A nanobody against an actinomycete DUF4158 protein

The target was a DUF4158 domain-containing protein from Actinomycetes, possibly just one domain of it. Its site was a largely helical surface, centred on the end of one helix and the loop that follows.

Target sequence: MARLRSFPEIGRVELIRHFTLTDADEAFLRKFRTGRNLFGAAVQLCALPWLGYVPDDVSSAPAAAVGRLSQCLGVPMGELRDYGARSQTRTDHLREIAAYAGWRCAAGTMSSSPSRCGA

Starting nanobody sequence: QVQLVETGGGLVQPGGSLKLSCAASGSSISRYNTGWYRQAPGKQRELVATMYSDGSTYSEDSVKGRFTISRDNAKNTVYLQMNSLKPEDTAVYYCNAARFSDGIEKYWGQGTQVTVSS

The two are predicted to dock like this:
């Protein structure tokens, strides 16, 4: 239960591999209209292929991962703090993200981006 | 709407120093997260250091202690001071400015070549 709530530690290889958004990822993420939702969705999108699941407390993501995404998206790091306070919102976002990640996997099979596909 | 111009690249011997500049026009650079990225031939573009809009900074472990990012709001410029340069630092260095407002705003410079070689 606690293990599924919070993120594990991340190594440098996994950080670079999984917390680097492509142009396609950013285009998909633009559907999220607030900085908070955009940031939270980006964390979930990166976590899914890394862990095979997304921890319940999205704001517990490793600080280095949060910093990389904050730079990339232009969203202040503090916006993540309250993401997922309403579990329905987080769950709805994860459904959309999982659908996109499945499409990205299919496209990645043709484009050689297998590290973005979950197991 | 925002233009970024990198300068300060060049050829330098190992152990040398360079200072890169990212001059912004069209808006105040302090409103953006400004990142320095680099791309060596055959490698992916990688983040090197960040100046967040609030003035805090981050540097990747591979350059920490050797590279320092700074900002001069009066000149609308972000700098990357690069010391103790190694051949592995050879790359094209790009400046990126990013801000979320009504969507993601991202701007890239054209890049400046840094070559560290005997």
């Amino acid at each position: 239960m606690a293990r599924l709530r919070s993120f594990p530690e991340i190594g440098r290889v996994e950080l670079i591999r999984h917390f680097t958004l492509t142009d396609a990822d950013e285009a998909f993420l633009r559907k999220f209209r607030t900085g908070r939702n955009l940031f939270g969705a980006a964390v979930q999108l990166c976590a899914l292929p890394w862990l095979g699941y997304v921890p319940d407390d999205v704001s517990s993501a490793p600080a280095a991962a949060v910093g990389r995404l904050s730079q990339c998206l232009g969203v202040p790091m503090g916006e993540l703090r309250d993401y997922g306070a309403r579990s329905q919102t987080r769950t709805d976002h994860l459904r959309e993200i999982a659908a996109y990640a499945g499409w990205r996997c299919a496209a990645g099979t043709m484009s050689s981006s297998p590290s973005r596909c979950g197991a | 709407q925002v233009q970024l111009v990198e300068t300060g690249g060049g050829l330098v011997q190992p152990g040398g120093s360079l200072k890169l500049s990212c001059a912004a026009s069209g808006s105040s650079i302090s409103r953006y997260n400004t990142g320095w990225y680099r791309q060596a031939p055959g490698k992916q573009r990688e983040l090197v250091a960040t100046m967040y809009s609030d003035g805090s900074t981050y540097s990747e472990d591979s350059v920490k202690g050797r590279f320092t990012i700074s900002r001069d709001n009066a000149k609308n410029t972000v700098y990357l001071q690069m010391n103790s340069l190694k051949p592995e630092d050879t790359a094209v260095y790009y400046c990126n400015a990013a801000r979320f407002s009504d969507g993601i705003e991202k701007y890239w410079g054209q890049g400046t070549q840094v070559t560290v070689s005997s």

Residues are numbered sequentially along each chain, not by an antibody scheme. Nothing was measured in the lab: every structure and every effect on binding was computed.

In the starting model, the binder's Asn33, Thr50, Tyr52 and Asn96 gathered around the target's Gln71. In CDR3, Phe100 and Ile104 lay against a mostly nonpolar patch that included the target's Leu38, while the binder's Glu60 and Lys106 formed salt bridges to the target's Arg68 and Glu26. Each round made one mutation in the working design, the best one up to that point.

Given I104V, the nanobody was predicted to bind better. Ile104 in CDR3 had packed against the target's Leu38 and Leu73; valine, a methylene smaller, kept only Leu73. Meanwhile the framework's Tyr37 gained a hydrogen bond to the target's Gln71. The smaller side chain may have let the binder settle a little differently while keeping a nonpolar partner for Leu73. I104V entered the working design.

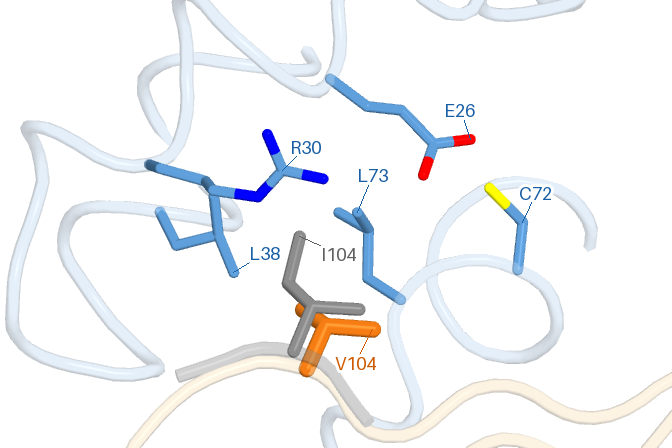
I104V near the target's Leu38 and Leu73, with the old side chain gray, the new one orange and target residues blue. Each close-up shows one of several predicted models, with close polar atoms joined by dashes; some don't hold up in repeat predictions, and the text doesn't count them.

The F100N variant's modelled affinity was far lower than the working design's. Phe100 had rested on the target's Thr34, Gly35, Leu38 and Val75, with its backbone hydrogen-bonded to that of Gly74. With asparagine, no reliable complex emerged. A small polar amide was presumably a poor substitute for a ring covering so much nonpolar surface.

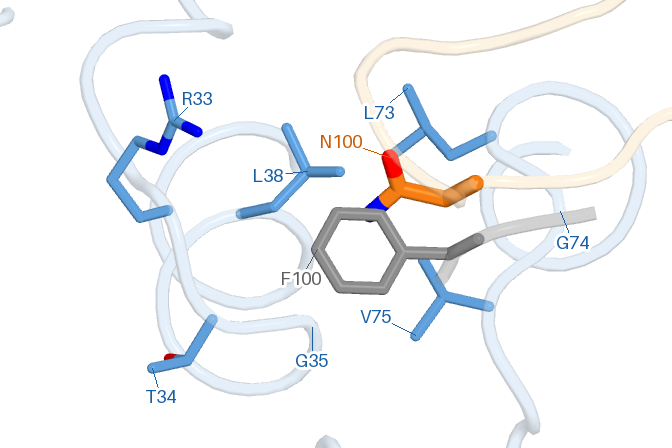
F100N beside the target's Thr34, Gly35, Leu38, Gly74 and Val75.

With R99Y, predicted binding stayed about where it was. Arg99 in CDR3 only grazed the target's Leu73 and Gly74, and tyrosine did the same. Elsewhere, the binder's Glu60 gained a salt bridge to the target's Arg12, while its Leu47 lost contact with the target's Arg68. The positive charge at 99 seemed dispensable, but with nothing gained overall, arginine stayed.

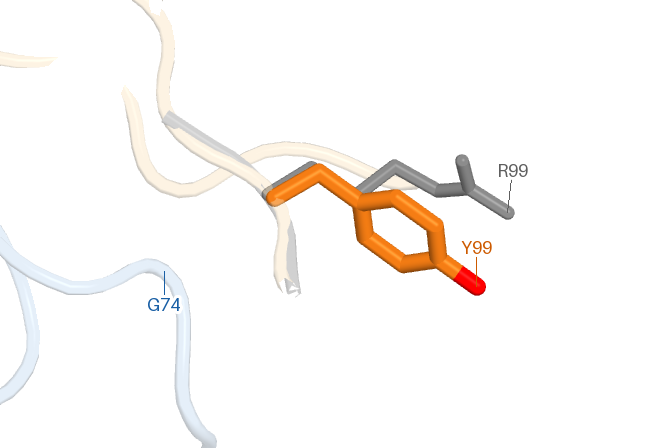
R99Y next to the target's Gly74.

For F100L, the computed verdict was weaker binding. Leucine preserved the backbone hydrogen bond to the target's Gly74 and the packing on Leu38 and Val75, but did not reach Thr34 or Gly35. The binder's Tyr52 also came off the target's Gly67, and its Arg38 moved near the like-charged target Arg12. Being hydrophobic was apparently not enough without the breadth of the ring, and Phe100 was retained.

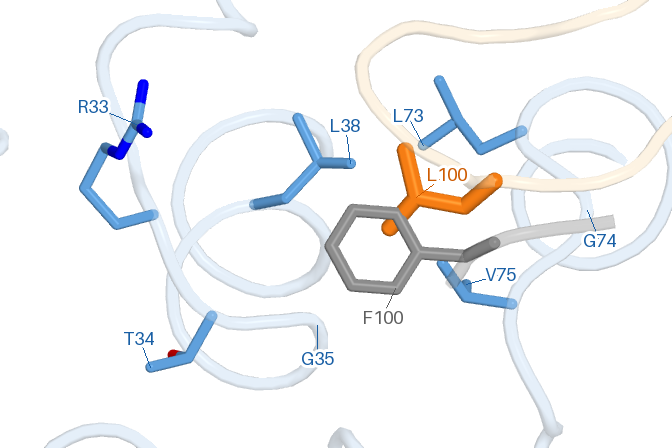
F100L with the target's Thr34, Gly35, Leu38, Gly74 and Val75.

Introducing A98R was expected to weaken binding sharply. Ala98 in CDR3 sat just within reach of the target's stretch from Gln71 to Gly74, and the arginine variant could not be placed with confidence. Such light contact need not mean spare room: a long, charged side chain probably crowded that stretch or disturbed the binder's loop. The mutation was dropped.

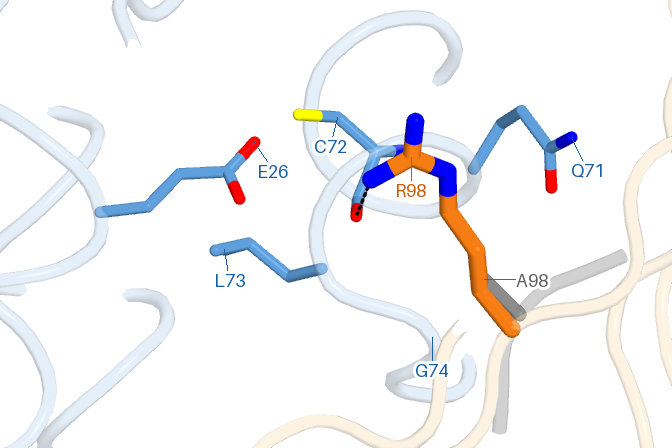
A98R among the target's Glu26, Gln71, Cys72, Leu73 and Gly74.

The consequence of T50F for the modelled complex was a large loss. Thr50 in CDR2 had packed against the target's Gln71, and with phenylalanine there was no dependable arrangement to inspect. Gln71 was already closely surrounded by binder residues, so the likeliest reading was that a rigid ring did not fit. Threonine stayed.

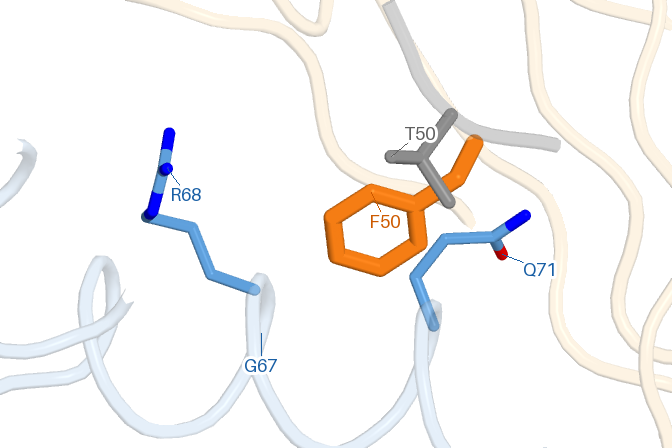
T50F facing the target's Gly67, Arg68 and Gln71.

Carrying F100M, the nanobody was predicted to bind far worse. Methionine held the backbone bond to the target's Gly74 and touched Gly35, Leu38 and Val75, giving up only Thr34. That modest change did not explain why it fared so much worse than leucine had. Still, both results suggested that a flat aromatic face suited this patch better than an aliphatic chain, and phenylalanine remained.

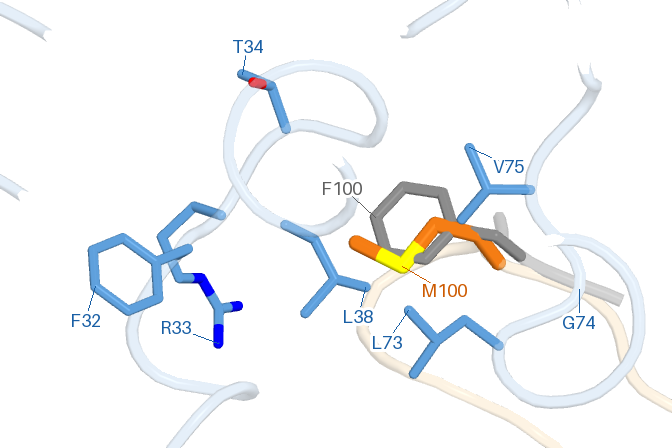
F100M by the target's Thr34, Leu38, Gly74 and Val75.

The Y52M variant's computed affinity was higher than the working design's. Tyr52 in CDR2 had hydrogen-bonded to the backbone of the target's Gly67 and packed on Gly67, Gln71 and Met77. Methionine kept only Met77 and added Pro76, both good partners for a flexible nonpolar chain.

Its neighbours rearranged too. The binder's Asn33 traded packing on the target's Gln71 for hydrogen bonds to Ser70 and the Val75 backbone, and the backbone of the binder's Gly35 bonded to Gln71. The Tyr37 bond to Gln71 and the Leu47 contact with Arg68 disappeared. Removing the ring may have allowed CDR1 to sit more snugly. Y52M was carried forward alongside I104V.

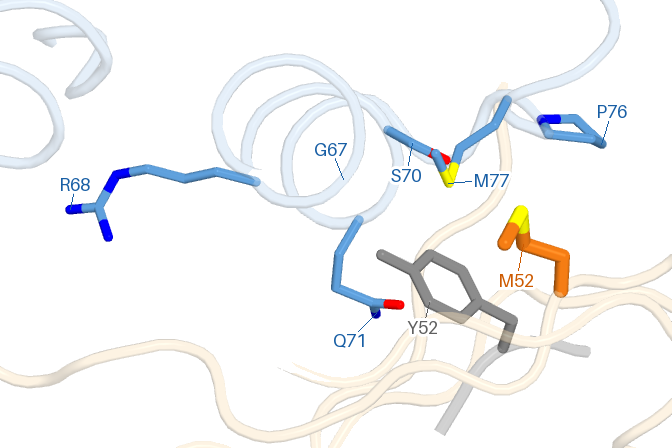
Y52M amid the target's Gly67, Ser70, Gln71, Pro76 and Met77.

With G35D, predicted binding fell steeply. The binder's Gly35, in CDR1, had met the target's Gln71 through a backbone hydrogen bond, and the aspartate variant gave no trustworthy complex. Glycine plausibly permitted a close approach that a side chain would obstruct, particularly a charged one that is costly to bury. Glycine was kept.

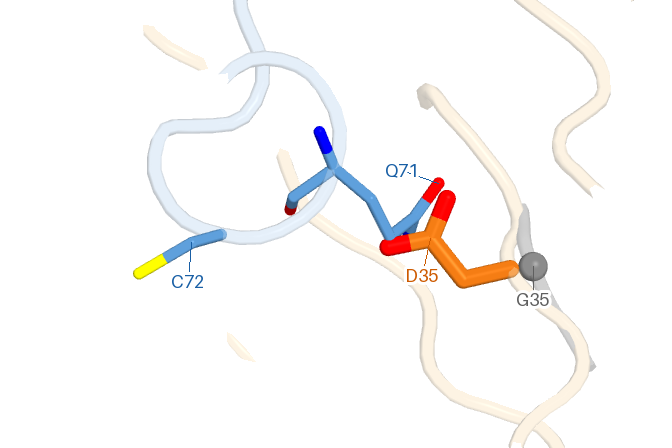
The G35D variant laid onto the earlier design's pose, by the target's Gln71 and Cys72.

For N33A, the computed verdict was a severe impairment. Asn33 in CDR1 had hydrogen-bonded to the target's Ser70, both side chain and backbone, and to the Val75 backbone, while packing on Gly74. Alanine retained only the bond from its own backbone to Gln71, and the binder's Met52 lost hold of the target's Met77. The end of a helix exposes backbone carbonyls, which an amide can satisfy and a methyl group cannot, and that probably accounted for the loss. Alanine was not adopted.

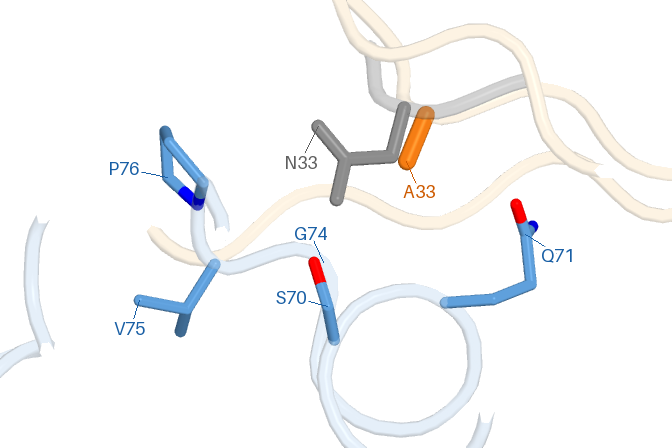
N33A opposite the target's Ser70, Gln71, Gly74 and Val75.

Introducing Y58F was expected to weaken binding greatly. Tyr58 in CDR2 had lain across the target's Ala63, Ala64, Gly67 and Met77, whereas phenylalanine merely brushed Met77. Only a hydroxyl had been removed, and it had no evident hydrogen bond to the target. It may have supplied reach or helped orient the ring, though the model left the reason unclear. Tyrosine stayed.

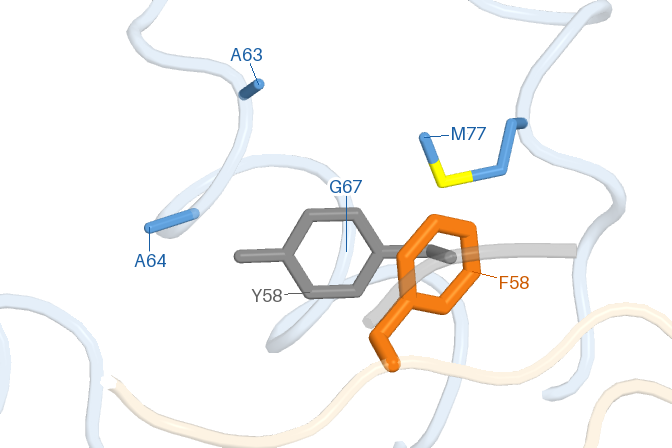
Y58F alongside the target's Ala63, Ala64, Gly67 and Met77.

The consequence of N33Q for the modelled complex was a gain. Glutamine kept asparagine's hydrogen bonds to the target's Ser70 and the backbone-mediated one to Gln71. It gave up Gly74 and Val75 but added a side-chain bond to Gln71. In the framework, the Arg45 backbone bonded to the target's Arg68 and Leu47 packed on Gly67, while the binder's Gly35, Thr50 and Asn96 backbone lost interactions with Gln71. Taken with the alanine result, this suggested that the amide mattered and that a longer reach placed it better. N33Q joined the working design.

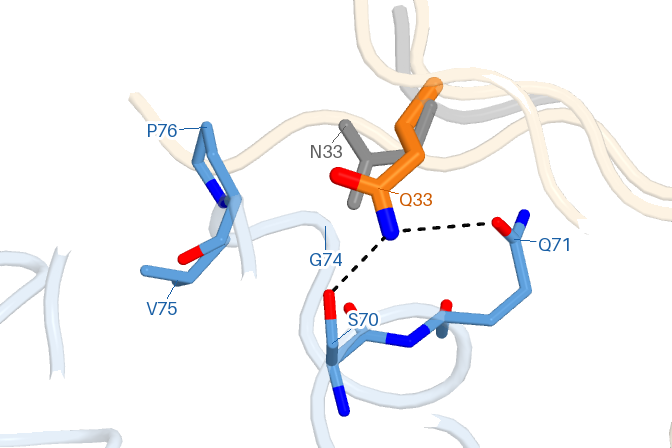
N33Q with the target's Ser70, Gln71, Gly74 and Val75.

Given A97W, the nanobody was predicted to bind much as before. Despite its bulk, tryptophan at this CDR3 position only skimmed the target's Gln71, as alanine had, so it probably pointed away from the interface. A bond from the binder's Asn96 backbone to Gln71 returned, and its Asp102 formed a salt bridge with the target's Arg33, without net benefit. Alanine was kept.

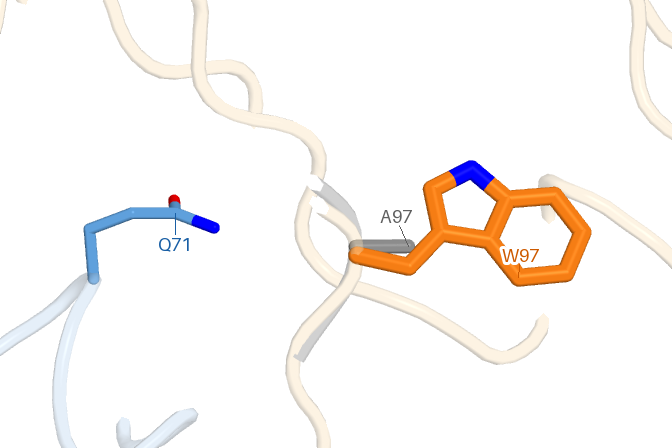
A97W near the target's Gln71.

The Y58I variant's modelled affinity was far below the working design's. Tyr58 had by then been packing on the target's Ala63, Gly67 and Met77, and isoleucine reached only Met77. The framework shifted as well: Gln44, Arg45 and Leu47 lost their respective contacts with the target's Ile16, Arg68 and Gly67, although Leu47 picked up Arg68 and Thr50 regained Gln71. Like phenylalanine, isoleucine failed to cover the small residues of the helix face, which seemed to need the full tyrosine. It was set aside.

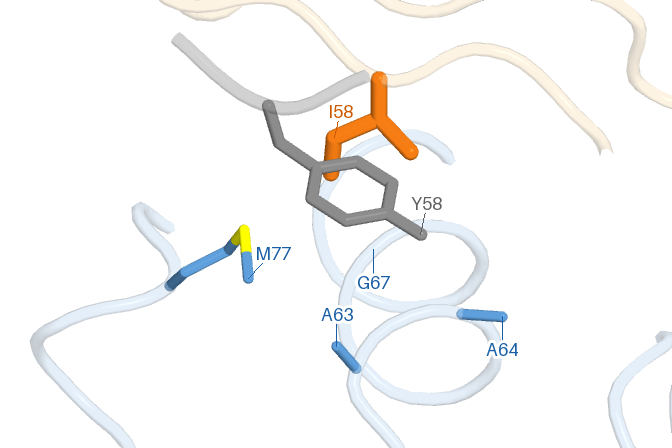
Y58I beside the target's Ala63, Ala64, Gly67 and Met77.

With G35R, predicted binding dropped heavily. The binder's Gly35 now made only marginal contact with the target's Gln71, yet arginine there left no credible complex. Since both charges had failed at this position, lack of space was a likelier cause than the sign of the charge, although no neutral side chain was tested. Glycine again stayed.

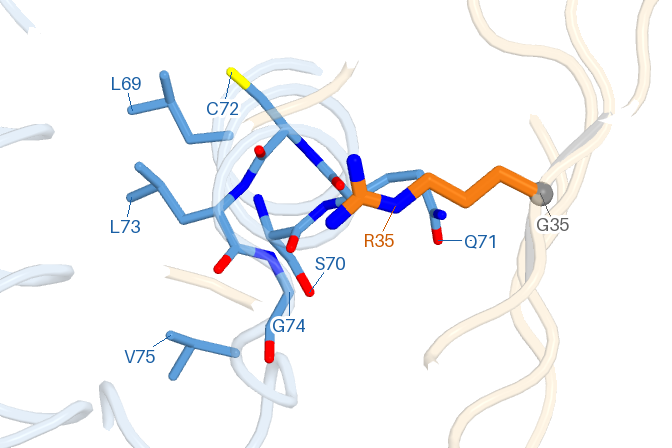
The G35R variant laid onto the earlier design's pose, by the target's Ser70, Gln71 and Cys72.

For T34V, the computed verdict was essentially no change. The binder's Thr34, in CDR1, hardly met the target's Gln71, and the similarly shaped valine was no different, suggesting that the hydroxyl contributed little. The binder's Arg45 lost its backbone bond to the target's Arg68, and its Lys43 came near the like-charged target Arg12, at no clear cost. Threonine was retained.

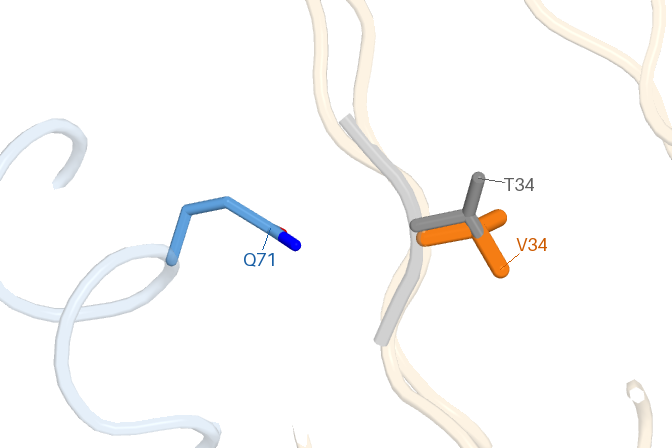
The binder's T34V near the target's Gln71.

Introducing R99T was expected to weaken binding drastically. Arg99 still had only a glancing contact with the target's Leu73 and Gly74, but the threonine variant yielded no convincing complex. Direct contacts did not explain this, and the earlier tolerance of tyrosine argued against a need for charge. Perhaps a short, beta-branched residue altered the CDR3 conformation that presented Phe100. Arginine remained.

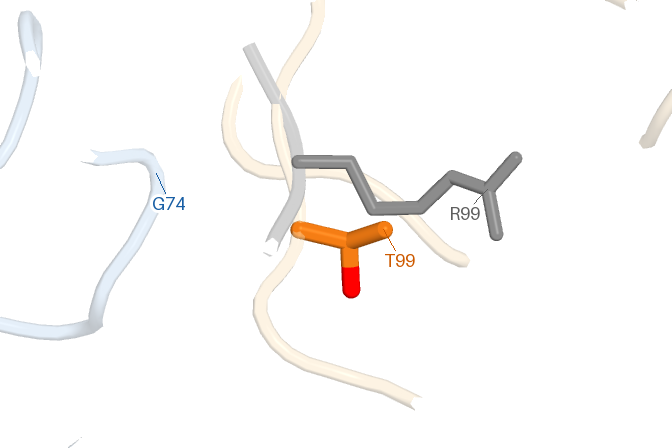
R99T next to the target's Gly74.

The best design overall was therefore N33Q+Y52M+I104V. It was predicted to bind far better than the starting nanobody, with a confidently modelled interface.

Final sequence: QVQLVETGGGLVQPGGSLKLSCAASGSSISRYQTGWYRQAPGKQRELVATMMSDGSTYSEDSVKGRFTISRDNAKNTVYLQMNSLKPEDTAVYYCNAARFSDGVEKYWGQGTQVTVSS

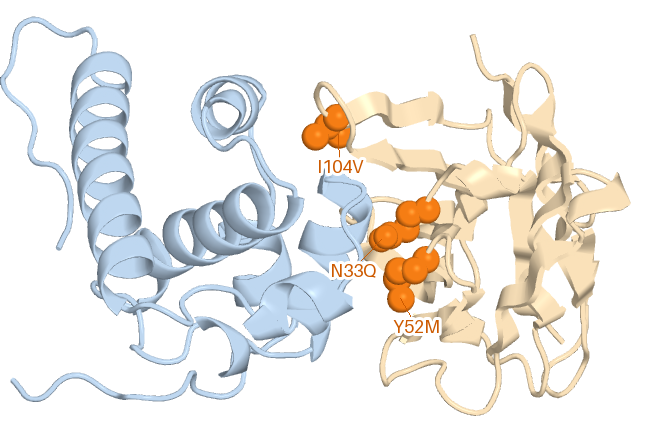
The whole final complex, with the target pale blue, the binder pale orange and the side chains that differ from the start as orange spheres.

The predictions favored a binder built around the target's Gln71. In the final model it was hydrogen-bonded by Gln33, Thr50 and Asn96 and flanked by Tyr37 and Leu47, with Gln33 also engaging the target's Ser70. Position 33 called for an amide, preferably glutamine. On either side, the models preferred particular aromatics: Phe100 on the target's Thr34, Gly35, Leu38 and Val75, and Tyr58 on its Ala63, Gly67 and Met77. More modest nonpolar residues suited 52 and 104, with methionine against Pro76 and Met77 and valine against Leu73. Salt bridges from the binder's Glu46 and Lys106 to the target's Arg12 and Glu26 completed the site, though neither was tested by mutation.

On the binder, the predictions argued against replacing either of those aromatics, stripping the amide from 33, putting threonine at 99, or adding bulk or charge at 35, 50 and 98, which they favored keeping as glycine, threonine and alanine. Positions 34 and 97 accepted the changes tried but offered no predicted gain.